Substitutions in a nanobody against an Activator of Hsp90 ATPase homologue domain

The target is the Activator of Hsp90 ATPase homologue 1/2-like C-terminal domain-containing protein from Propionibacteriaceae.

Target sequence: MDAVVEETAETKSVKVTHKVAKPLEKVWAALMQPNGQEPLLGKGGQLGSKGVDWASTDGPHGVTRSFHPMEQIRFSWHEAEGAPRSLVDLQMKPVDGGTELHLTHELIEDGYAPESLTERWETALRKLDDQA

Starting nanobody, numbered sequentially along its chain: QVQLVESGGGLVQPGGSLRLSCAASGFTSSIFVMAWFRQAPGKEREGVSWLVIDNGRTTYVDSVKDRFTISRHNANNTVYLQMNMLKPEDTAIYYCAAFADVLRGGRLVPGYYWGQGTQVTVSS

Every effect described here rests on an assessment of the interface in a predicted structure, so structures and outcomes alike are computed rather than measured.

We begin with p.Val52Ile, which the calculation disfavors. In CDR2, both valine and isoleucine rest against the target's Pro69, so the extra carbon finds no new partner. Meanwhile the nanobody's Val33 and Trp50 lose that proline, suggesting that the larger side chain displaces its neighbors in this pose.

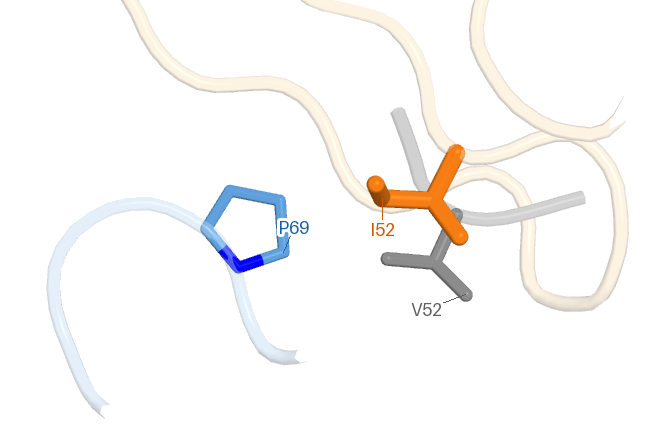
The p.Val52Ile substitution beside target Pro69, with the old side chain gray, the new one orange and target residues blue. The close-ups each come from a single predicted structure, whose polar contacts are dashed; some don't hold up in repeat predictions, and the text doesn't count them.

Next, p.Asp54Arg is also disfavored. This CDR2 aspartate has no stable partner, and arginine only grazes the target's His68. Nearby, the nanobody's Arg57 loses its salt bridge to target Glu71, and Thr59 leaves target Met70, which may explain the cost.

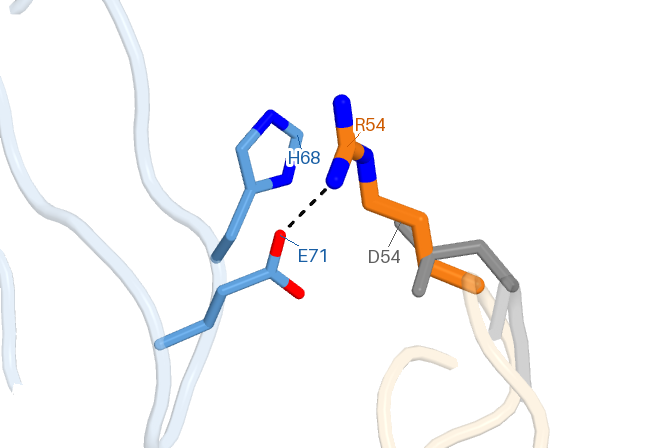
The p.Asp54Arg substitution near target His68 and Glu71, with the old binder laid onto the new pose.

The combination p.Val33Leu + p.Thr59Ile + p.Asp101Ile + p.Tyr112Pro is strongly disfavored, and the model cannot place it reliably. In the baseline, Val33 in CDR1 touches target Phe67 and Pro69. In CDR3, Asp101 hydrogen-bonds to target Ser49, and Tyr112 to target Gln37 and the Leu47 backbone. Isoleucine and proline side chains cannot make those bonds, though we cannot single out one substitution.

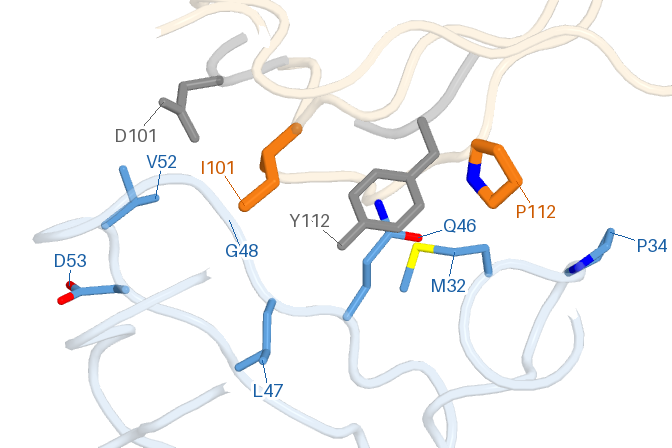
The p.Tyr112Pro and p.Asp101Ile substitutions with target Met32, Pro34, Gln46, Leu47, Gly48, Val52 and Asp53.

The calculation favors p.Val52Ile + p.Asp54Arg + p.Phe99Tyr + p.Tyr112Phe, which becomes the baseline. Notice how a hydroxyl group moves within CDR3. Phe99 only lay against target Met32 and Phe67, whereas Tyr99 also takes over the hydrogen bonds to Gln37 and the Leu47 backbone. Phe112, relieved of them, settles against Met32.

The pose shifts too. The nanobody's Ile52 reaches target Met70, and its framework Gly47 makes a backbone hydrogen bond to target Gln33, while Arg54 still just brushes His68. Two of these substitutions were disfavored alone, so context may matter, but the credit belongs to the set.

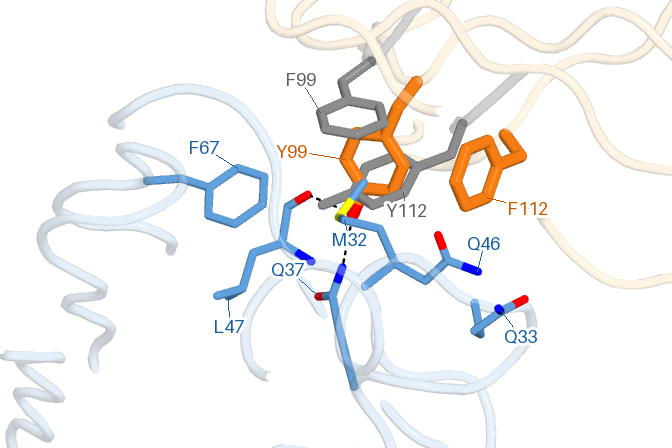
The p.Phe99Tyr and p.Tyr112Phe substitutions among target Met32, Gln33, Gln37, Gln46, Leu47 and Phe67.

Against this baseline, p.Phe32Leu + p.Trp50Tyr + p.Leu108Pro + p.Phe112Leu is disfavored. Nanobody positions 32 and 108 keep their partners, but Leu112 trades target Met32 for Pro34. In CDR2, Trp50 covered target Ala29, Met32 and Gln33 and hydrogen-bonded to the Met32 backbone; the smaller tyrosine loses both Gln33 and that bond. A poorer fit against this helix is one possible cause.

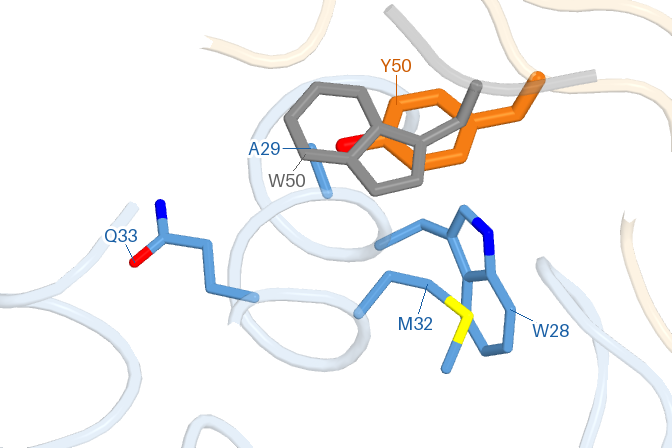
The p.Trp50Tyr substitution facing target Trp28, Ala29, Met32 and Gln33.

With p.Thr59Gln, the calculation again prefers the baseline. This CDR2 threonine lies against the target's Glu25, and glutamine adds a hydrogen bond to that residue's backbone. However, the nanobody's Arg57 loses its salt bridge to Glu25, and the bond from Gly47 to target Gln33 disappears. Perhaps the long side chain fits only at its neighbors' expense.

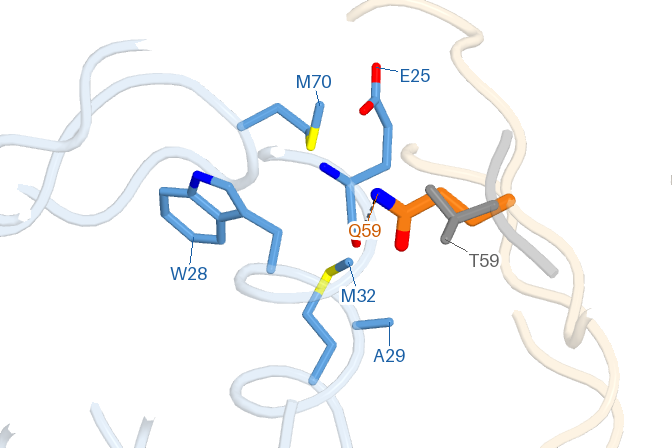
The p.Thr59Gln substitution with target Glu25, Trp28, Ala29, Met32 and Met70.

The variant p.Arg107Gln is neither favored nor disfavored, so we keep arginine. It forms a salt bridge from CDR3 to the target's Asp53, while glutamine finds no lasting contact. That charge pair apparently contributes little, as is common where water can compete.

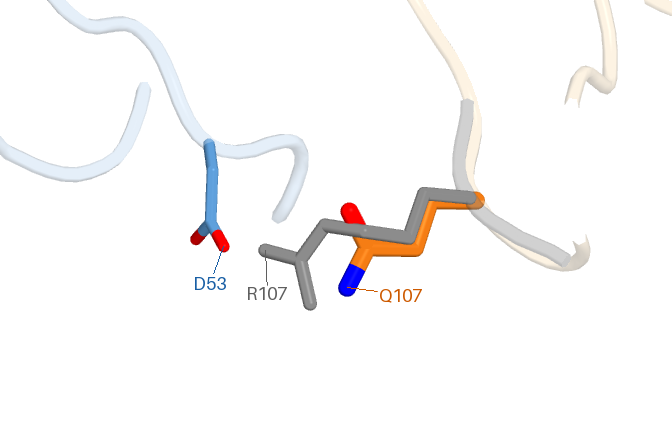
The p.Arg107Gln substitution beside target Asp53.

The calculation strongly disfavors p.Arg57Pro. From CDR2, arginine pairs with target Glu25 and lies along Met70, while proline loses the salt bridge and scarcely reaches the methionine. The nanobody's Trp50 also stops packing against target Met32. Lost reach and a constrained backbone could both contribute.

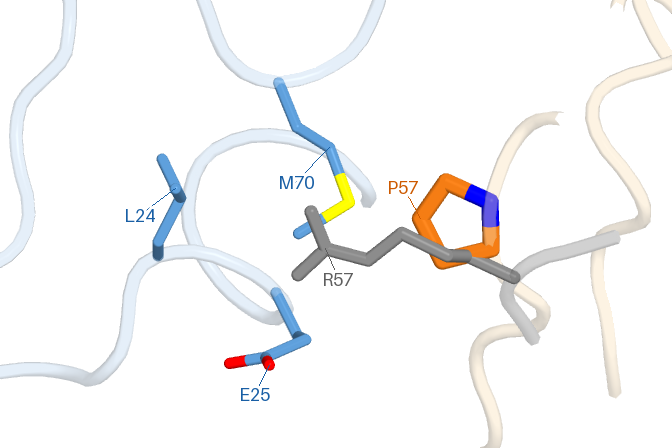
The p.Arg57Pro substitution near target Leu24, Glu25 and Met70.

On its own, p.Leu108Pro leaves the calculation essentially indifferent, and leucine stays. Either side chain at this CDR3 position touches the target's Val52, so a modest nonpolar contact seems sufficient.

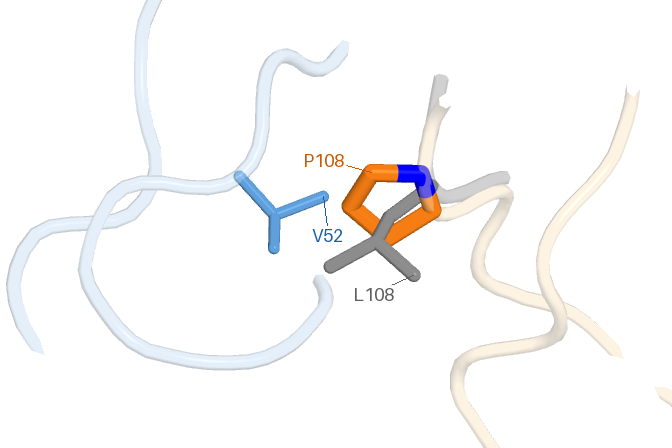
The p.Leu108Pro substitution against target Val52.

Two residues along, p.Pro110Asn is strongly disfavored. The CDR3 proline nestles against target Leu47, Gly48 and Val52, and with asparagine there is no dependable pose to inspect. The rigid, nonpolar ring probably both fits this patch and shapes the loop.

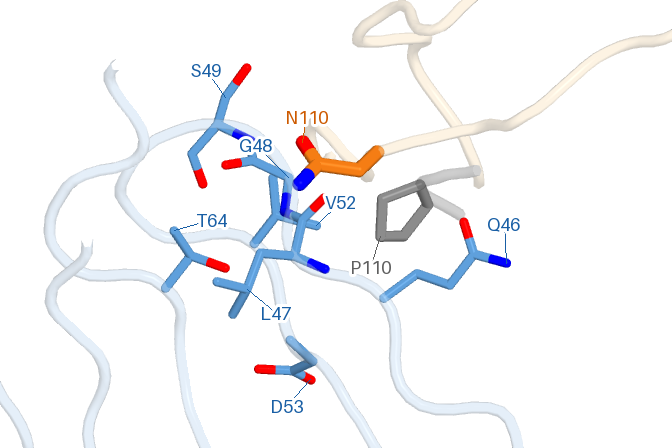
The p.Pro110Asn variant laid onto the earlier pose, near target Leu47, Gly48 and Val52.

Likewise, p.Pro110Asp is heavily disfavored and yields no trustworthy placement. Aspartate would bring charge to that largely nonpolar patch, but neutral asparagine also fares badly, so losing the ring is the likelier common cause.

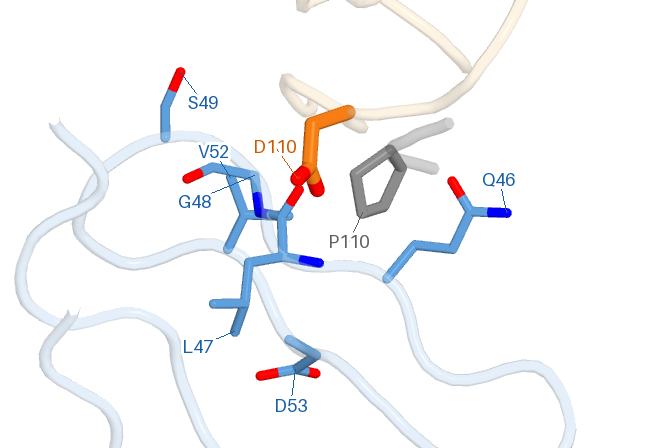
The p.Pro110Asp variant laid onto the earlier pose, near target Leu47, Gly48, Val52 and Asp53.

The set p.Phe32Pro + p.Tyr99Gly + p.Asp101Glu + p.Pro110Phe is also strongly disfavored, with its pose unresolved. It removes the CDR1 ring lying on target Gly48, Ser49 and Phe67, deletes the Tyr99 side chain, lengthens the acid that bonds to Ser49, and replaces Pro110. Any of these could matter.

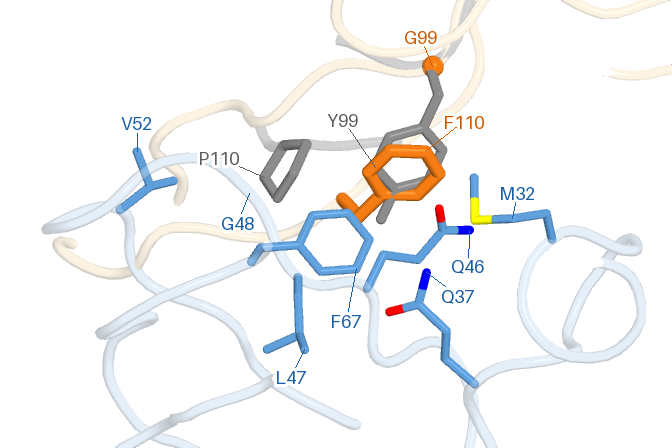
The p.Pro110Phe and p.Tyr99Gly substitutions laid onto the earlier pose, with target Met32, Gln37, Leu47, Val52 and Phe67.

Back in CDR2, the calculation weighs heavily against p.Thr59Asp. Where threonine touched target Glu25, aspartate turns to Lys26 and forms a salt bridge. Yet the nanobody's Trp50 loses both its packing and its hydrogen bond with target Met32, and Gly47 loses target Gln33. Repulsion from Glu25 and attraction to Lys26 may pull the interface out of register.

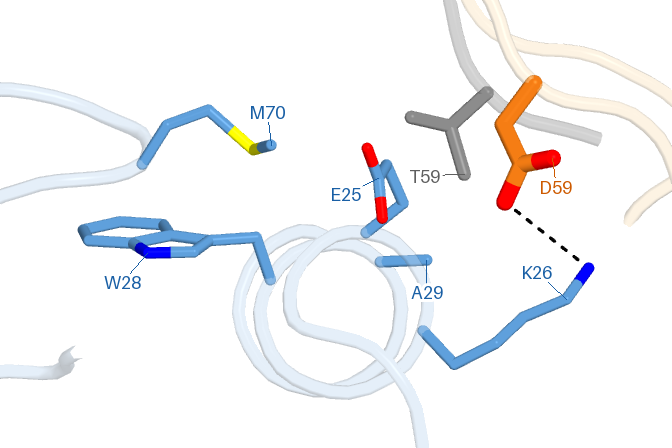
The p.Thr59Asp substitution with target Glu25, Lys26, Trp28, Ala29 and Met70.

For p.Trp50Tyr + p.Arg57Trp + p.Leu108Val + p.Pro110Glu, the result is strongly unfavorable, and no reliable complex emerges. Gone are the tryptophan that bonds to target Met32, the arginine that pairs with Glu25, and the leucine and proline on target Val52. Given the single substitutions, losing Pro110 might suffice, but this variant cannot establish that.

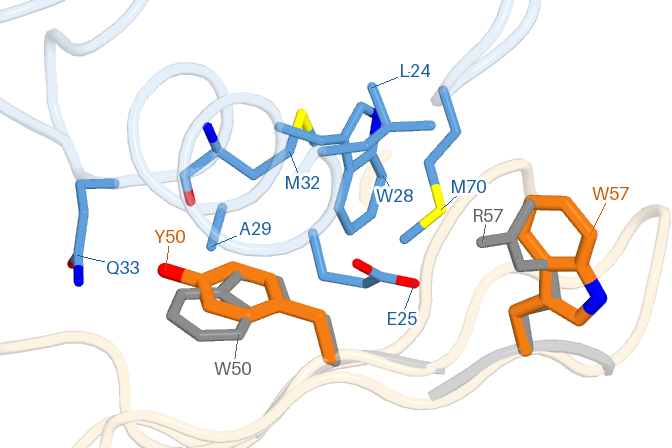
The p.Trp50Tyr and p.Arg57Trp substitutions laid onto the earlier pose, with target Glu25, Ala29, Met32, Gln33 and Met70.

The substitution p.Thr59Asn is favored by the calculation and joins the baseline. Asparagine keeps threonine's contact with target Glu25, hydrogen-bonds to its backbone and also touches Met70, although the nanobody's Tyr99 slips off target Gln46. Glutamine made the same bond but disturbed others, and aspartate has similar size but carries charge. We can infer that this spot suits a short, neutral amide.

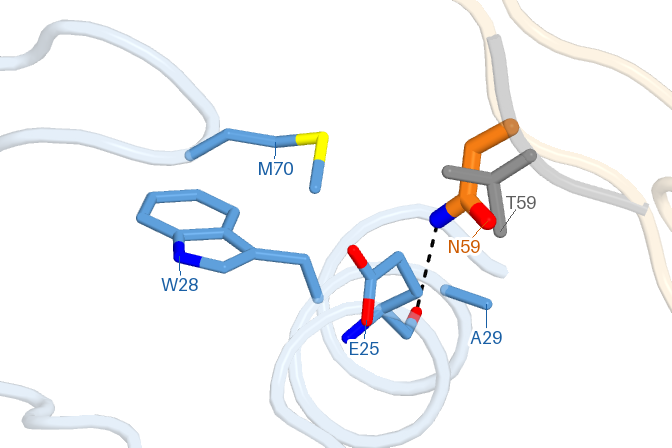
The p.Thr59Asn substitution with target Glu25, Trp28, Ala29 and Met70.

The reversion p.Tyr99Phe is strongly disfavored. Without the hydroxyl, this CDR3 residue loses its hydrogen bonds to target Gln37 and the Leu47 backbone, and its ring leaves Leu47 and Phe67, retaining only Met32. The starting design also had Phe99, but there Tyr112 supplied those bonds. Now neither position does, which probably explains the large effect.

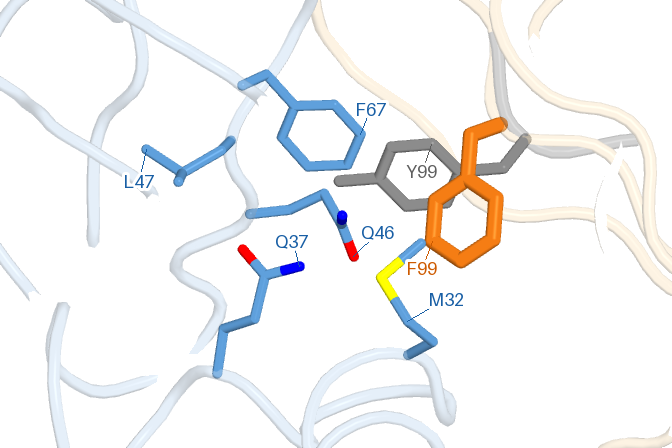
The p.Tyr99Phe substitution among target Met32, Gln37, Gln46, Leu47 and Phe67.

In CDR1, p.Phe32Leu is favored by the calculation and is carried forward. In this baseline, phenylalanine lies on target Gly48 and Ser49, whereas leucine contacts Phe67 instead. The nanobody's Asp101 gains packing against target Ser49 and Val52, perhaps because the smaller side chain leaves it room. This substitution appeared earlier in a disfavored set, a reminder that a combination says little about each member.

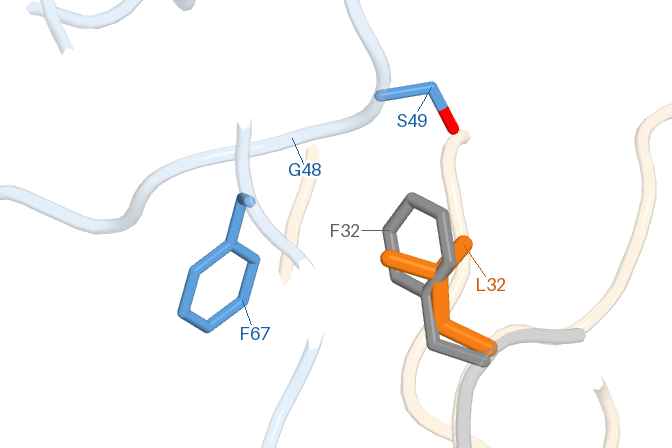
The p.Phe32Leu substitution beside target Gly48, Ser49 and Phe67.

The best design overall is therefore p.Phe32Leu + p.Val52Ile + p.Asp54Arg + p.Thr59Asn + p.Phe99Tyr + p.Tyr112Phe. The calculation strongly favors it over the start and predicts its interface with confidence.

Final sequence: QVQLVESGGGLVQPGGSLRLSCAASGFTSSILVMAWFRQAPGKEREGVSWLIIRNGRTNYVDSVKDRFTISRHNANNTVYLQMNMLKPEDTAIYYCAAYADVLRGGRLVPGFYWGQGTQVTVSS

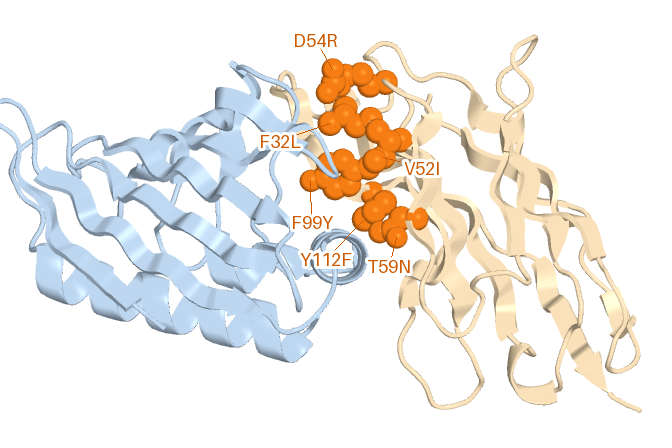
The whole final complex, with the target pale blue, the binder pale orange and side chains that differ from the start as orange spheres.

So what does this target want? The predictions favor a CDR3 with Tyr99 bonding to target Gln37 and the Leu47 backbone, and Pro110 seated on target Leu47, Gly48 and Val52. Asp101 bonds to target Ser49, and Trp50 and Phe112 cover target Met32, although these three were never changed alone. Around target Phe67, Pro69 and Met70, the preferred design offers aliphatic side chains from Leu32, Val33 and Ile52. It also has Arg57 along Met70, Arg54 paired with target Glu71, and the short, neutral Asn59 at the target's Glu25 backbone.

Nanobody positions 107 and 108 appear more forgiving. The predictions argue against replacing Pro110, leaving positions 99 and 112 both without a hydroxyl, putting proline at 57, or placing an acid or a longer amide at 59. Above all, they tend to disfavor a new hydrogen bond or salt bridge that comes at the cost of the contacts around it.